Antibody Fv variants against a DUF5655 domain-containing protein

The binder covered a surface made mostly of beta strands and neighbouring loops on its target, a DUF5655 domain-containing protein from Xanthomonadaceae. All structures and binding effects were computed rather than measured, and may be mistaken.

Target sequence: MPPVWICPDCGRTFNRANVRHSCGTGDRAAMLANKPANLVALYEELERTAKAYGDIEIVAKDRYALFRTTRIFADVVFMKDVLRLALQLDRVVEHPLFFKTVQDPRGRVQQVAKLHDLAELRAIEPYLRQAHRYATT

Starting Fv: VH: QVQLVQSGAEVKKPGASVKVSCKAFGYTFTHNDIHWVRQAPGQGLEWVGWINPDDGETRYAQKFQGRVTMTRDTSISTAYMELSRLRSDDTAVYYCARVGDFRPDVVDSWGQGTMVTVSS VL: DIQMTQSPSSVSASVGDRVTIACQASQYIDDDLNWYQQRPGKAPQLLIYAASWLFSGVPSRFSGSGSGTDFTLTINSLQPEDFATYYCQQDDKNPHTFGGGTKLEIK

Here is the predicted structure of the unmutated complex.
Amino acid sequence: MPPVWICPDCGRTFNRANVRHSCGTGDRAAMLANKPANLVALYEELERTAKAYGDIEIVAKDRYALFRTTRIFADVVFMKDVLRLALQLDRVVEHPLFFKTVQDPRGRVQQVAKLHDLAELRAIEPYLRQAHRYATT
Amino acid sequence: QVQLVQSGAEVKKPGASVKVSCKAFGYTFTHNDIHWVRQAPGQGLEWVGWINPDDGETRYAQKFQGRVTMTRDTSISTAYMELSRLRSDDTAVYYCARVGDFRPDVVDSWGQGTMVTVSS
Amino acid sequence: DIQMTQSPSSVSASVGDRVTIACQASQYIDDDLNWYQQRPGKAPQLLIYAASWLFSGVPSRFSGSGSGTDFTLTINSLQPEDFATYYCQQDDKNPHTFGGGTKLEIK
């Protein structure tokens, strides 16, 4: 029965009480501030989609968010006119939106796409789900 | 293929300023942040800050705040770091480094370094 | 600022040895931990990012592990080119601080 502590300031959960961490560093509102409205809307749909898979933790930084369970399965970077989405997978997948792929010696895969709109998000969504599933095993 | 080429060594007196340049090759300059890291002789690495070349946004380590200015000229794919009111303990090799494509804030390509010597 | 404590500060080892270097953060940093190698007179080079991801072109004898506050770099079957100084670095929070370094010397 591991203890679960929810930080009252930022809402992150930890296995121990009062864990020192970067509480509120990349506040979600601050990360989204002054971003193009279409990219904010796209990010919010991406976030909603990932949250529907189950309990996840989203750690906001200055210009990007880390999506995690016990480990990171995706990161999302606000660029000038796109969201850059990187997925952590257990195998290489083929899709035109992935423009870069790395496989480490342990067989872990990182694949990167640039998303301009909702249609591209929906096209890549099955692989975001796969990344989440990989991160829950 | 990615290459960062820095300006040559500088010798300065205390109180002066220095401006180090970092010219980028082999990628689209505005797509990746540039970090600056320094290393005093015989010492470890010290993070100075970063610049986003696309919009010019910067972050500096607090100890350099007010003395460092990072800029860029996108027309020549060049980042700059200027350090003012130099002291002898600013003597170091100054590196620029590019953030890679896989993980934010992780630098994967480094310039050759620029030795800045501050002596009276 | 997040302080990064490396141990040991130096280690002597022979070719073929297994070497382990530890890095401890002063607060929880998830897996936001990178390892760099620096050969004398050269710029640092990325070895491992996100605690355990091996950077492209880095030999598989290097591995990283840990999360939270405690991290480890392991070099299996040490080679002559591995004698260098190793730095951990956190990128969880500005400033992105480095550990003090571990100098790996030939015995």

Numbering ran sequentially along each chain, not by an antibody scheme. Each candidate was made from and compared with the template, the best design up to that point.

1. The first swap was W to N at light-chain position 53, in CDR-L2, where tryptophan lay against target Q88, R108, V109 and Q110. The variant was predicted to bind more strongly than the starting design and became the template. Asparagine hydrogen-bonded to target R108, and heavy-chain D101 gained a backbone hydrogen bond to target Q110. A small polar group may have suited this edge of the patch better.

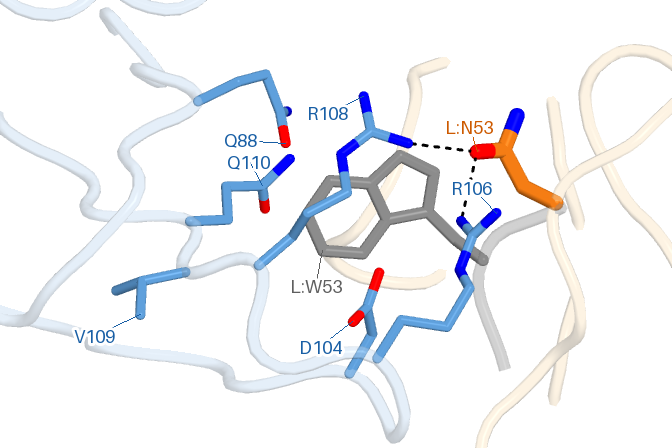
Light-chain W to N at position 53, with the old side chain gray, the new one orange and target residues, including Q88, R108 and Q110, blue. Only one of the repeated predictions is pictured each time, with dashes for its possible hydrogen bonds; the description keeps to bonds found in a majority of the models.

2. F to W at heavy-chain position 102, in CDR-H3, replaced a residue that touched target V102 and D104 and made a backbone hydrogen bond to Q110. With this swap, affinity was expected to increase, and it was carried forward. Tryptophan contacted all three plus target Q88, R108 and V109, probably because its larger ring covered surface that light-chain W53 had vacated.

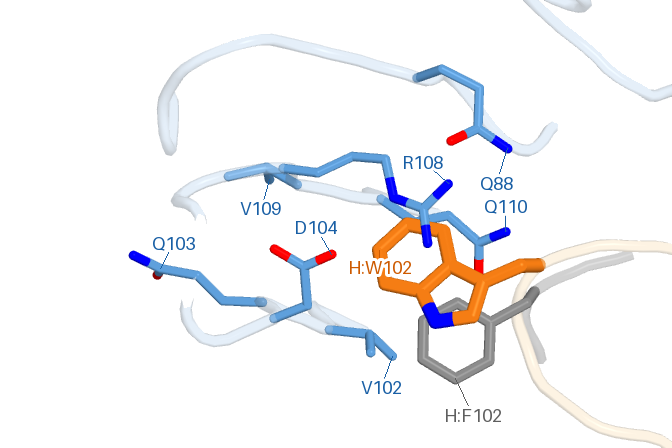
Heavy-chain F to W at position 102, with target Q88, V102, D104 and R108.

3. W to Y at heavy-chain position 102 changed the ring spanning that patch, from target V102 across to Q88. The swap diminished predicted affinity, so tryptophan stayed. Tyrosine hydrogen-bonded to the backbone of target Q103 but no longer reached Q88, R108 or V109. The added bond apparently did not repay the lost coverage.

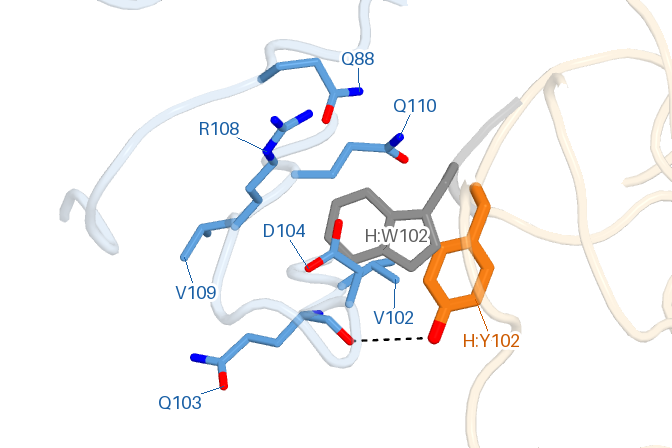
Heavy-chain W to Y at position 102, with target Q88, V102, Q103 and V109.

4. Q to W at light-chain position 27, in CDR-L1, replaced a glutamine resting on target R20. The computed effect on binding was about neutral, and the template stood. Tryptophan added contact with target H21, perhaps offset by light-chain D92 losing its hydrogen bond to target S22.

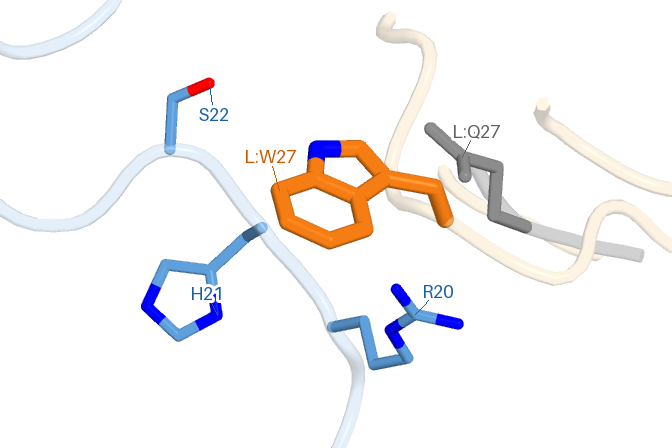
Light-chain Q to W at position 27, with target R20, H21 and S22.

5. G to N at heavy-chain position 56, in CDR-H2, added a side chain where glycine only grazed target K80. This candidate was modelled as about as effective a binder as the template and was not adopted. Asparagine also just brushed that lysine, so it probably had little to contribute.

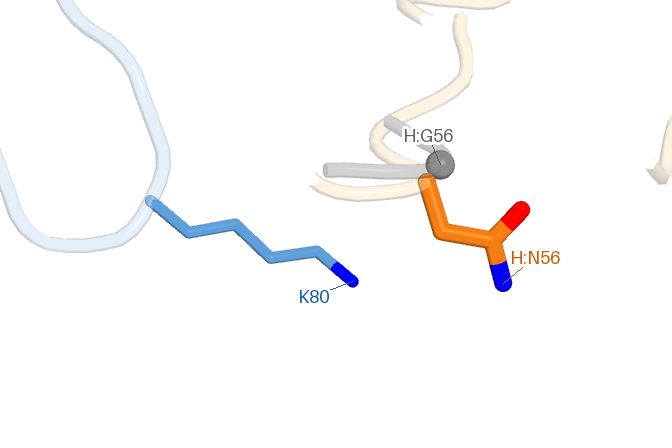
Heavy-chain G to N at position 56, beside target K80.

6. This candidate combined W to F at heavy-chain position 102, D to G at light-chain position 30 and D to E at light-chain position 92. The tryptophan had covered the target V102 patch. Both aspartates had salt-bridged target K61, with the first also pairing with target R12 and the second hydrogen-bonding to target S22. When the swaps were introduced, the predicted complex was weaker, and none was kept. Phenylalanine covered less, glycine made no lasting contact, and glutamate traded target K61 for R12 while approaching the like-charged target D27. Any of these could have contributed.

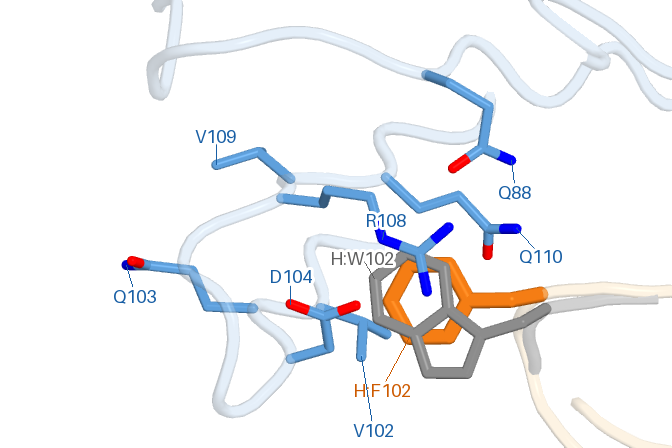
Heavy-chain W to F at position 102, with target Q88, V102, D104 and Q110.

7. Three heavy-chain swaps came together: W to S at position 50, P to V at position 104 and D to M at position 105. Tryptophan had leaned on target R63, proline on target Y64, L66 and D75, and aspartate on target Y64. The variant was predicted to bind far less strongly than the template and was dropped. No reliable bound arrangement emerged, so contacts could not explain the loss or assign it to one swap.

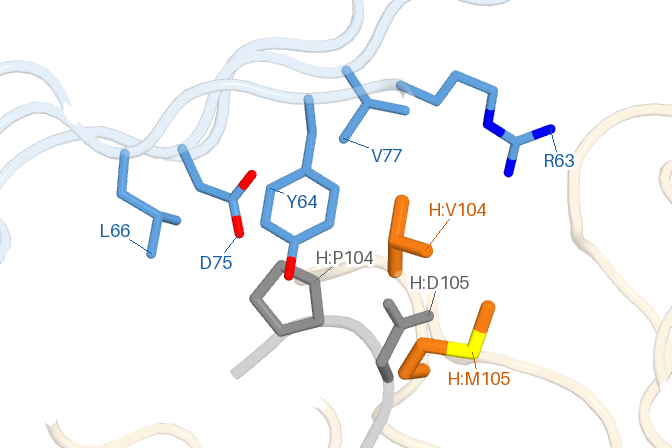
Heavy-chain P to V at position 104 and D to M at position 105, with target R63, Y64, L66 and D75.

8. P to L at heavy-chain position 104 changed only the proline seated on target Y64, L66 and D75. With this swap, affinity was expected to fall sharply, and proline stayed. Leucine met target R63, Y64 and V77, and the binder shifted, losing the salt bridge from heavy-chain D54 to target K114. The branched side chain may have fitted poorly where the compact ring had sat.

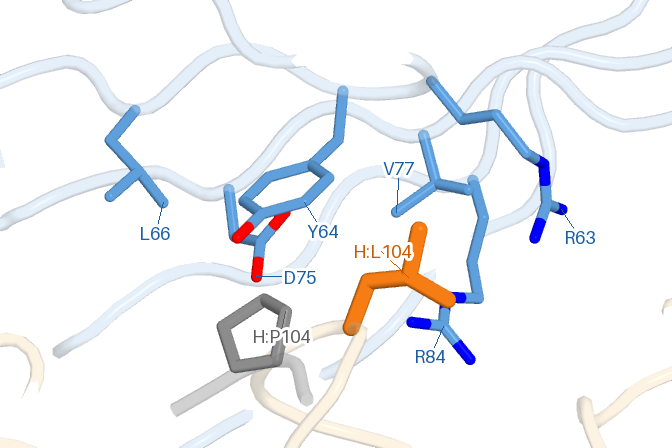
Heavy-chain P to L at position 104, with target R63, Y64, L66, D75 and V77.

9. D to L at heavy-chain position 55, in CDR-H2, replaced an aspartate that touched target M79 and hydrogen-bonded with K80, including its backbone. The swap lowered modelled affinity and was set aside. Leucine still touched target K80 but made no hydrogen bonds to it, suggesting that this loop favored a polar partner over a greasy one.

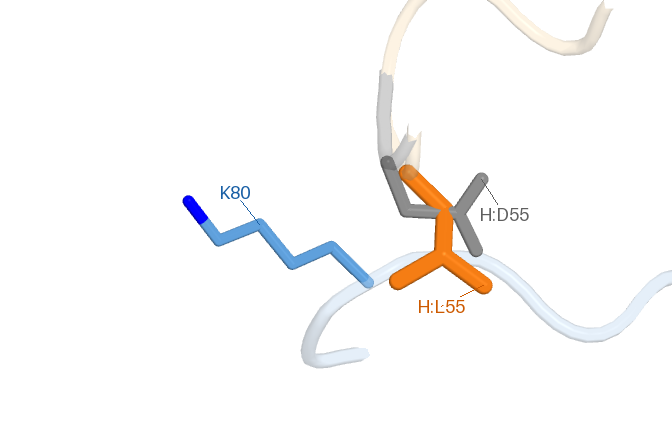
Heavy-chain D to L at position 55, beside target K80, with the old binder laid onto the new pose.

10. R to K at heavy-chain position 59, in CDR-H2, changed an arginine that scarcely reached target D62. The predicted effect was roughly neutral, and arginine remained. Lysine made no persistent contact, but there had probably been little to lose.

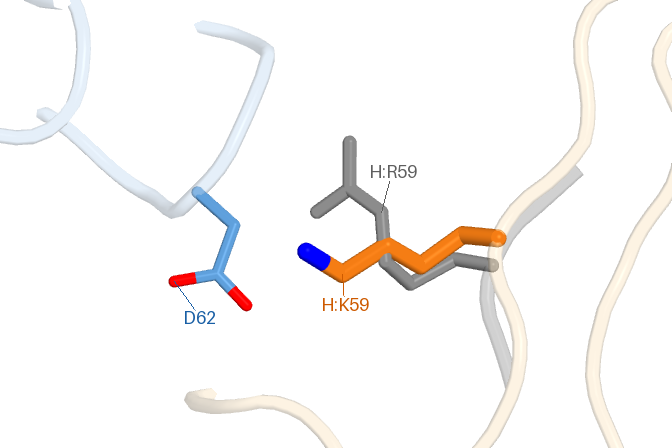
Heavy-chain R to K at position 59, with target D62.

11. D to N at light-chain position 31, in CDR-L1, altered an aspartate salt-bridged to target R68. This variant of the template was a weaker predicted binder and was not kept. Asparagine, similar in shape but uncharged, made only glancing contact with that arginine, which pointed to the charge as the useful feature.

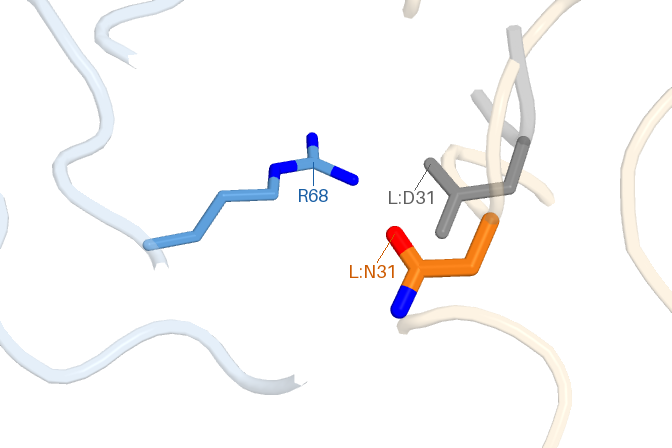
Light-chain D to N at position 31, with target R68.

12. Three light-chain swaps were combined: Y to D at position 28, F to Q at position 55 and N to Y at position 94, one in each CDR. Tyrosine had lain against target F14, V19 and H21 and shared a backbone hydrogen bond with R20. Phenylalanine had no regular target partner, and asparagine had hydrogen-bonded to target D62. When all three were introduced, the modelled complex was tighter, and this became the template. Light-chain Y94 rested on target D62 and hydrogen-bonded to R63, while light-chain D28 only skimmed target R20 and light-chain Q55 stayed unengaged. The new tyrosine was a plausible contributor, but no candidate isolated it.

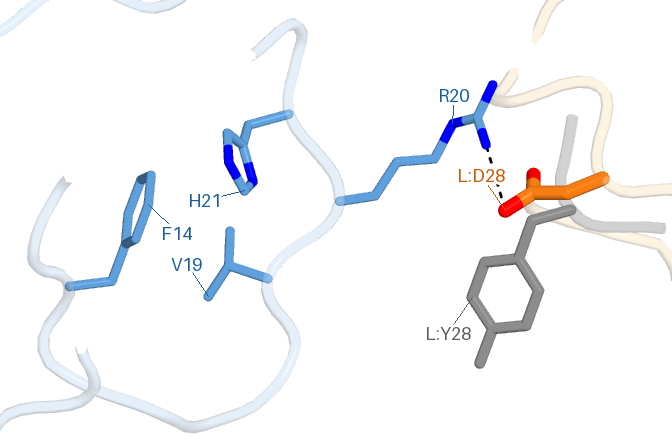
Light-chain Y to D at position 28, with target F14, V19, R20 and H21.

13. D to M at heavy-chain position 105, in CDR-H3, replaced an aspartate that now salt-bridged target R63. The variant was predicted to bind about as strongly as the template, which was retained. Methionine settled against target Y64, possibly exchanging a charge pair for packing of similar worth. This hinted that the swap alone did not explain candidate 7, although the templates differed.

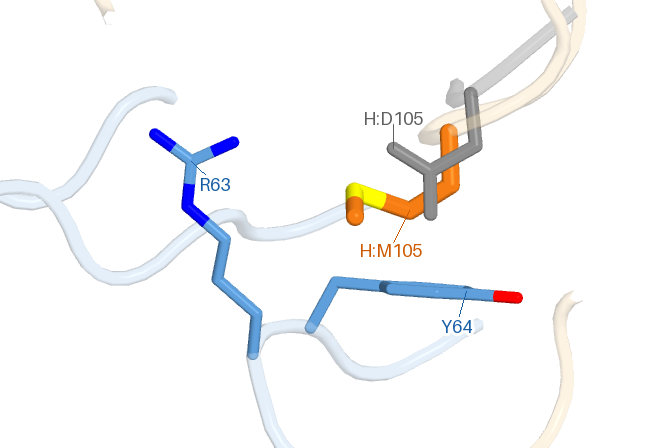
Heavy-chain D to M at position 105, with target R63 and Y64.

14. D to E at heavy-chain position 33, in CDR-H1, lengthened another acid paired with target R63. With this swap, affinity was expected to stay about level, and aspartate was kept. Glutamate preserved the salt bridge, so either length apparently served.

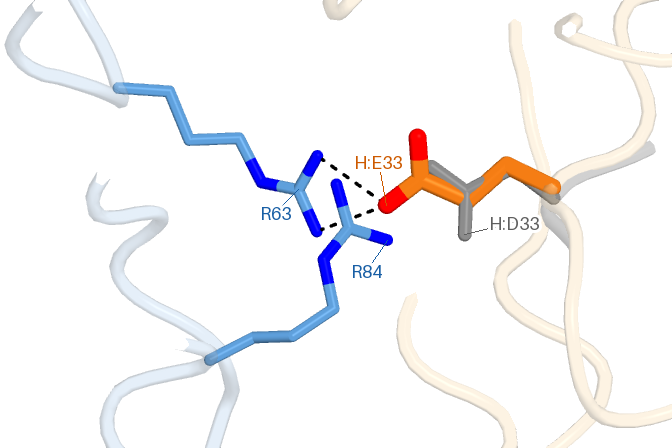
Heavy-chain D to E at position 33, with target R63 and R84.

15. P to M at heavy-chain position 104 replaced the proline, now resting on target Y64 and D75. The swap left predicted affinity essentially intact and was not carried forward. Methionine lay against target Y64 and V77. Its flexible, unbranched chain may have adapted where leucine could not, though leucine was tested on an earlier template.

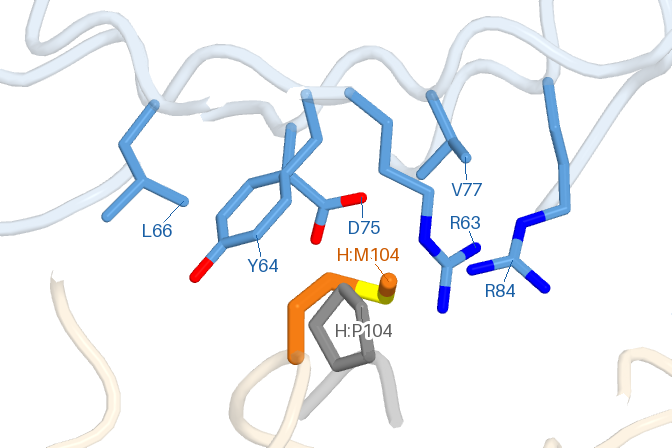
Heavy-chain P to M at position 104, with target Y64, D75 and V77.

16. D to S at heavy-chain position 105 put a small polar residue in place of the acid paired with target R63. The computed effect was close to neutral, and the template stood. Serine touched and hydrogen-bonded to target Y64, which may have compensated for the lost salt bridge.

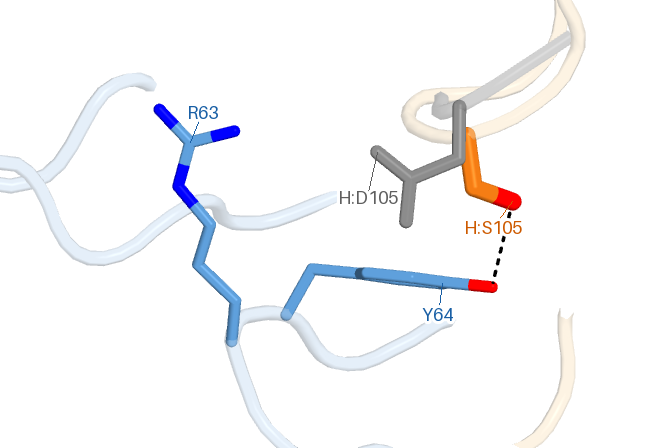
Heavy-chain D to S at position 105, with target R63 and Y64.

The best design overall was candidate 12, predicted to bind far better than the start, with a confidently modelled interface. It carried F to W at heavy-chain position 102 and four light-chain swaps: Y to D at position 28, W to N at position 53, F to Q at position 55 and N to Y at position 94.

Final Fv: VH: QVQLVQSGAEVKKPGASVKVSCKAFGYTFTHNDIHWVRQAPGQGLEWVGWINPDDGETRYAQKFQGRVTMTRDTSISTAYMELSRLRSDDTAVYYCARVGDWRPDVVDSWGQGTMVTVSS VL: DIQMTQSPSSVSASVGDRVTIACQASQDIDDDLNWYQQRPGKAPQLLIYAASNLQSGVPSRFSGSGSGTDFTLTINSLQPEDFATYYCQQDDKYPHTFGGGTKLEIK

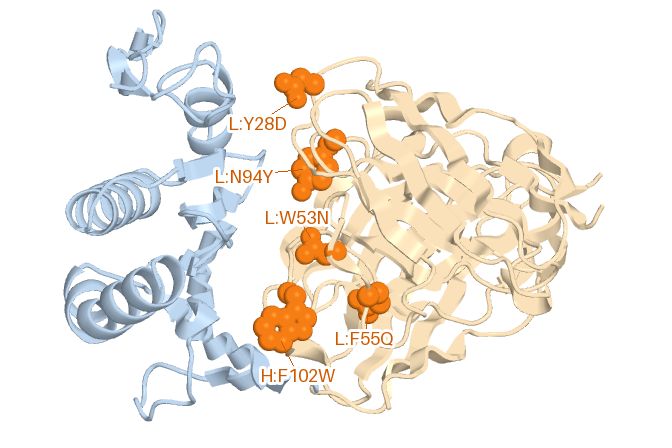
The whole final complex, with the target pale blue, the binder pale orange and side chains that differ from the start as orange spheres.

The predictions favored a broad aromatic ring at heavy-chain position 102, covering target Q88, V102, D104 and R108 to Q110, together with a small polar residue at light-chain position 53. Around these they favored acids facing the target's basic residues: light-chain D31 at target R68 and heavy-chain D55 at target K80. Either acid at heavy-chain position 33 paired with target R63. Light-chain D30 and D92 at target K61, and light-chain Y94 at target D62 and R63, had support only from combined swaps.

Heavy-chain position 104 accepted proline or methionine, and position 105 accepted acidic, small polar or hydrophobic side chains. Swaps at heavy-chain positions 56 and 59 and light-chain position 27 made little predicted difference. The predictions argued against a smaller ring at heavy-chain position 102, leucine and possibly other branched residues at heavy-chain position 104, and removing the acid at heavy-chain position 55 or light-chain position 31.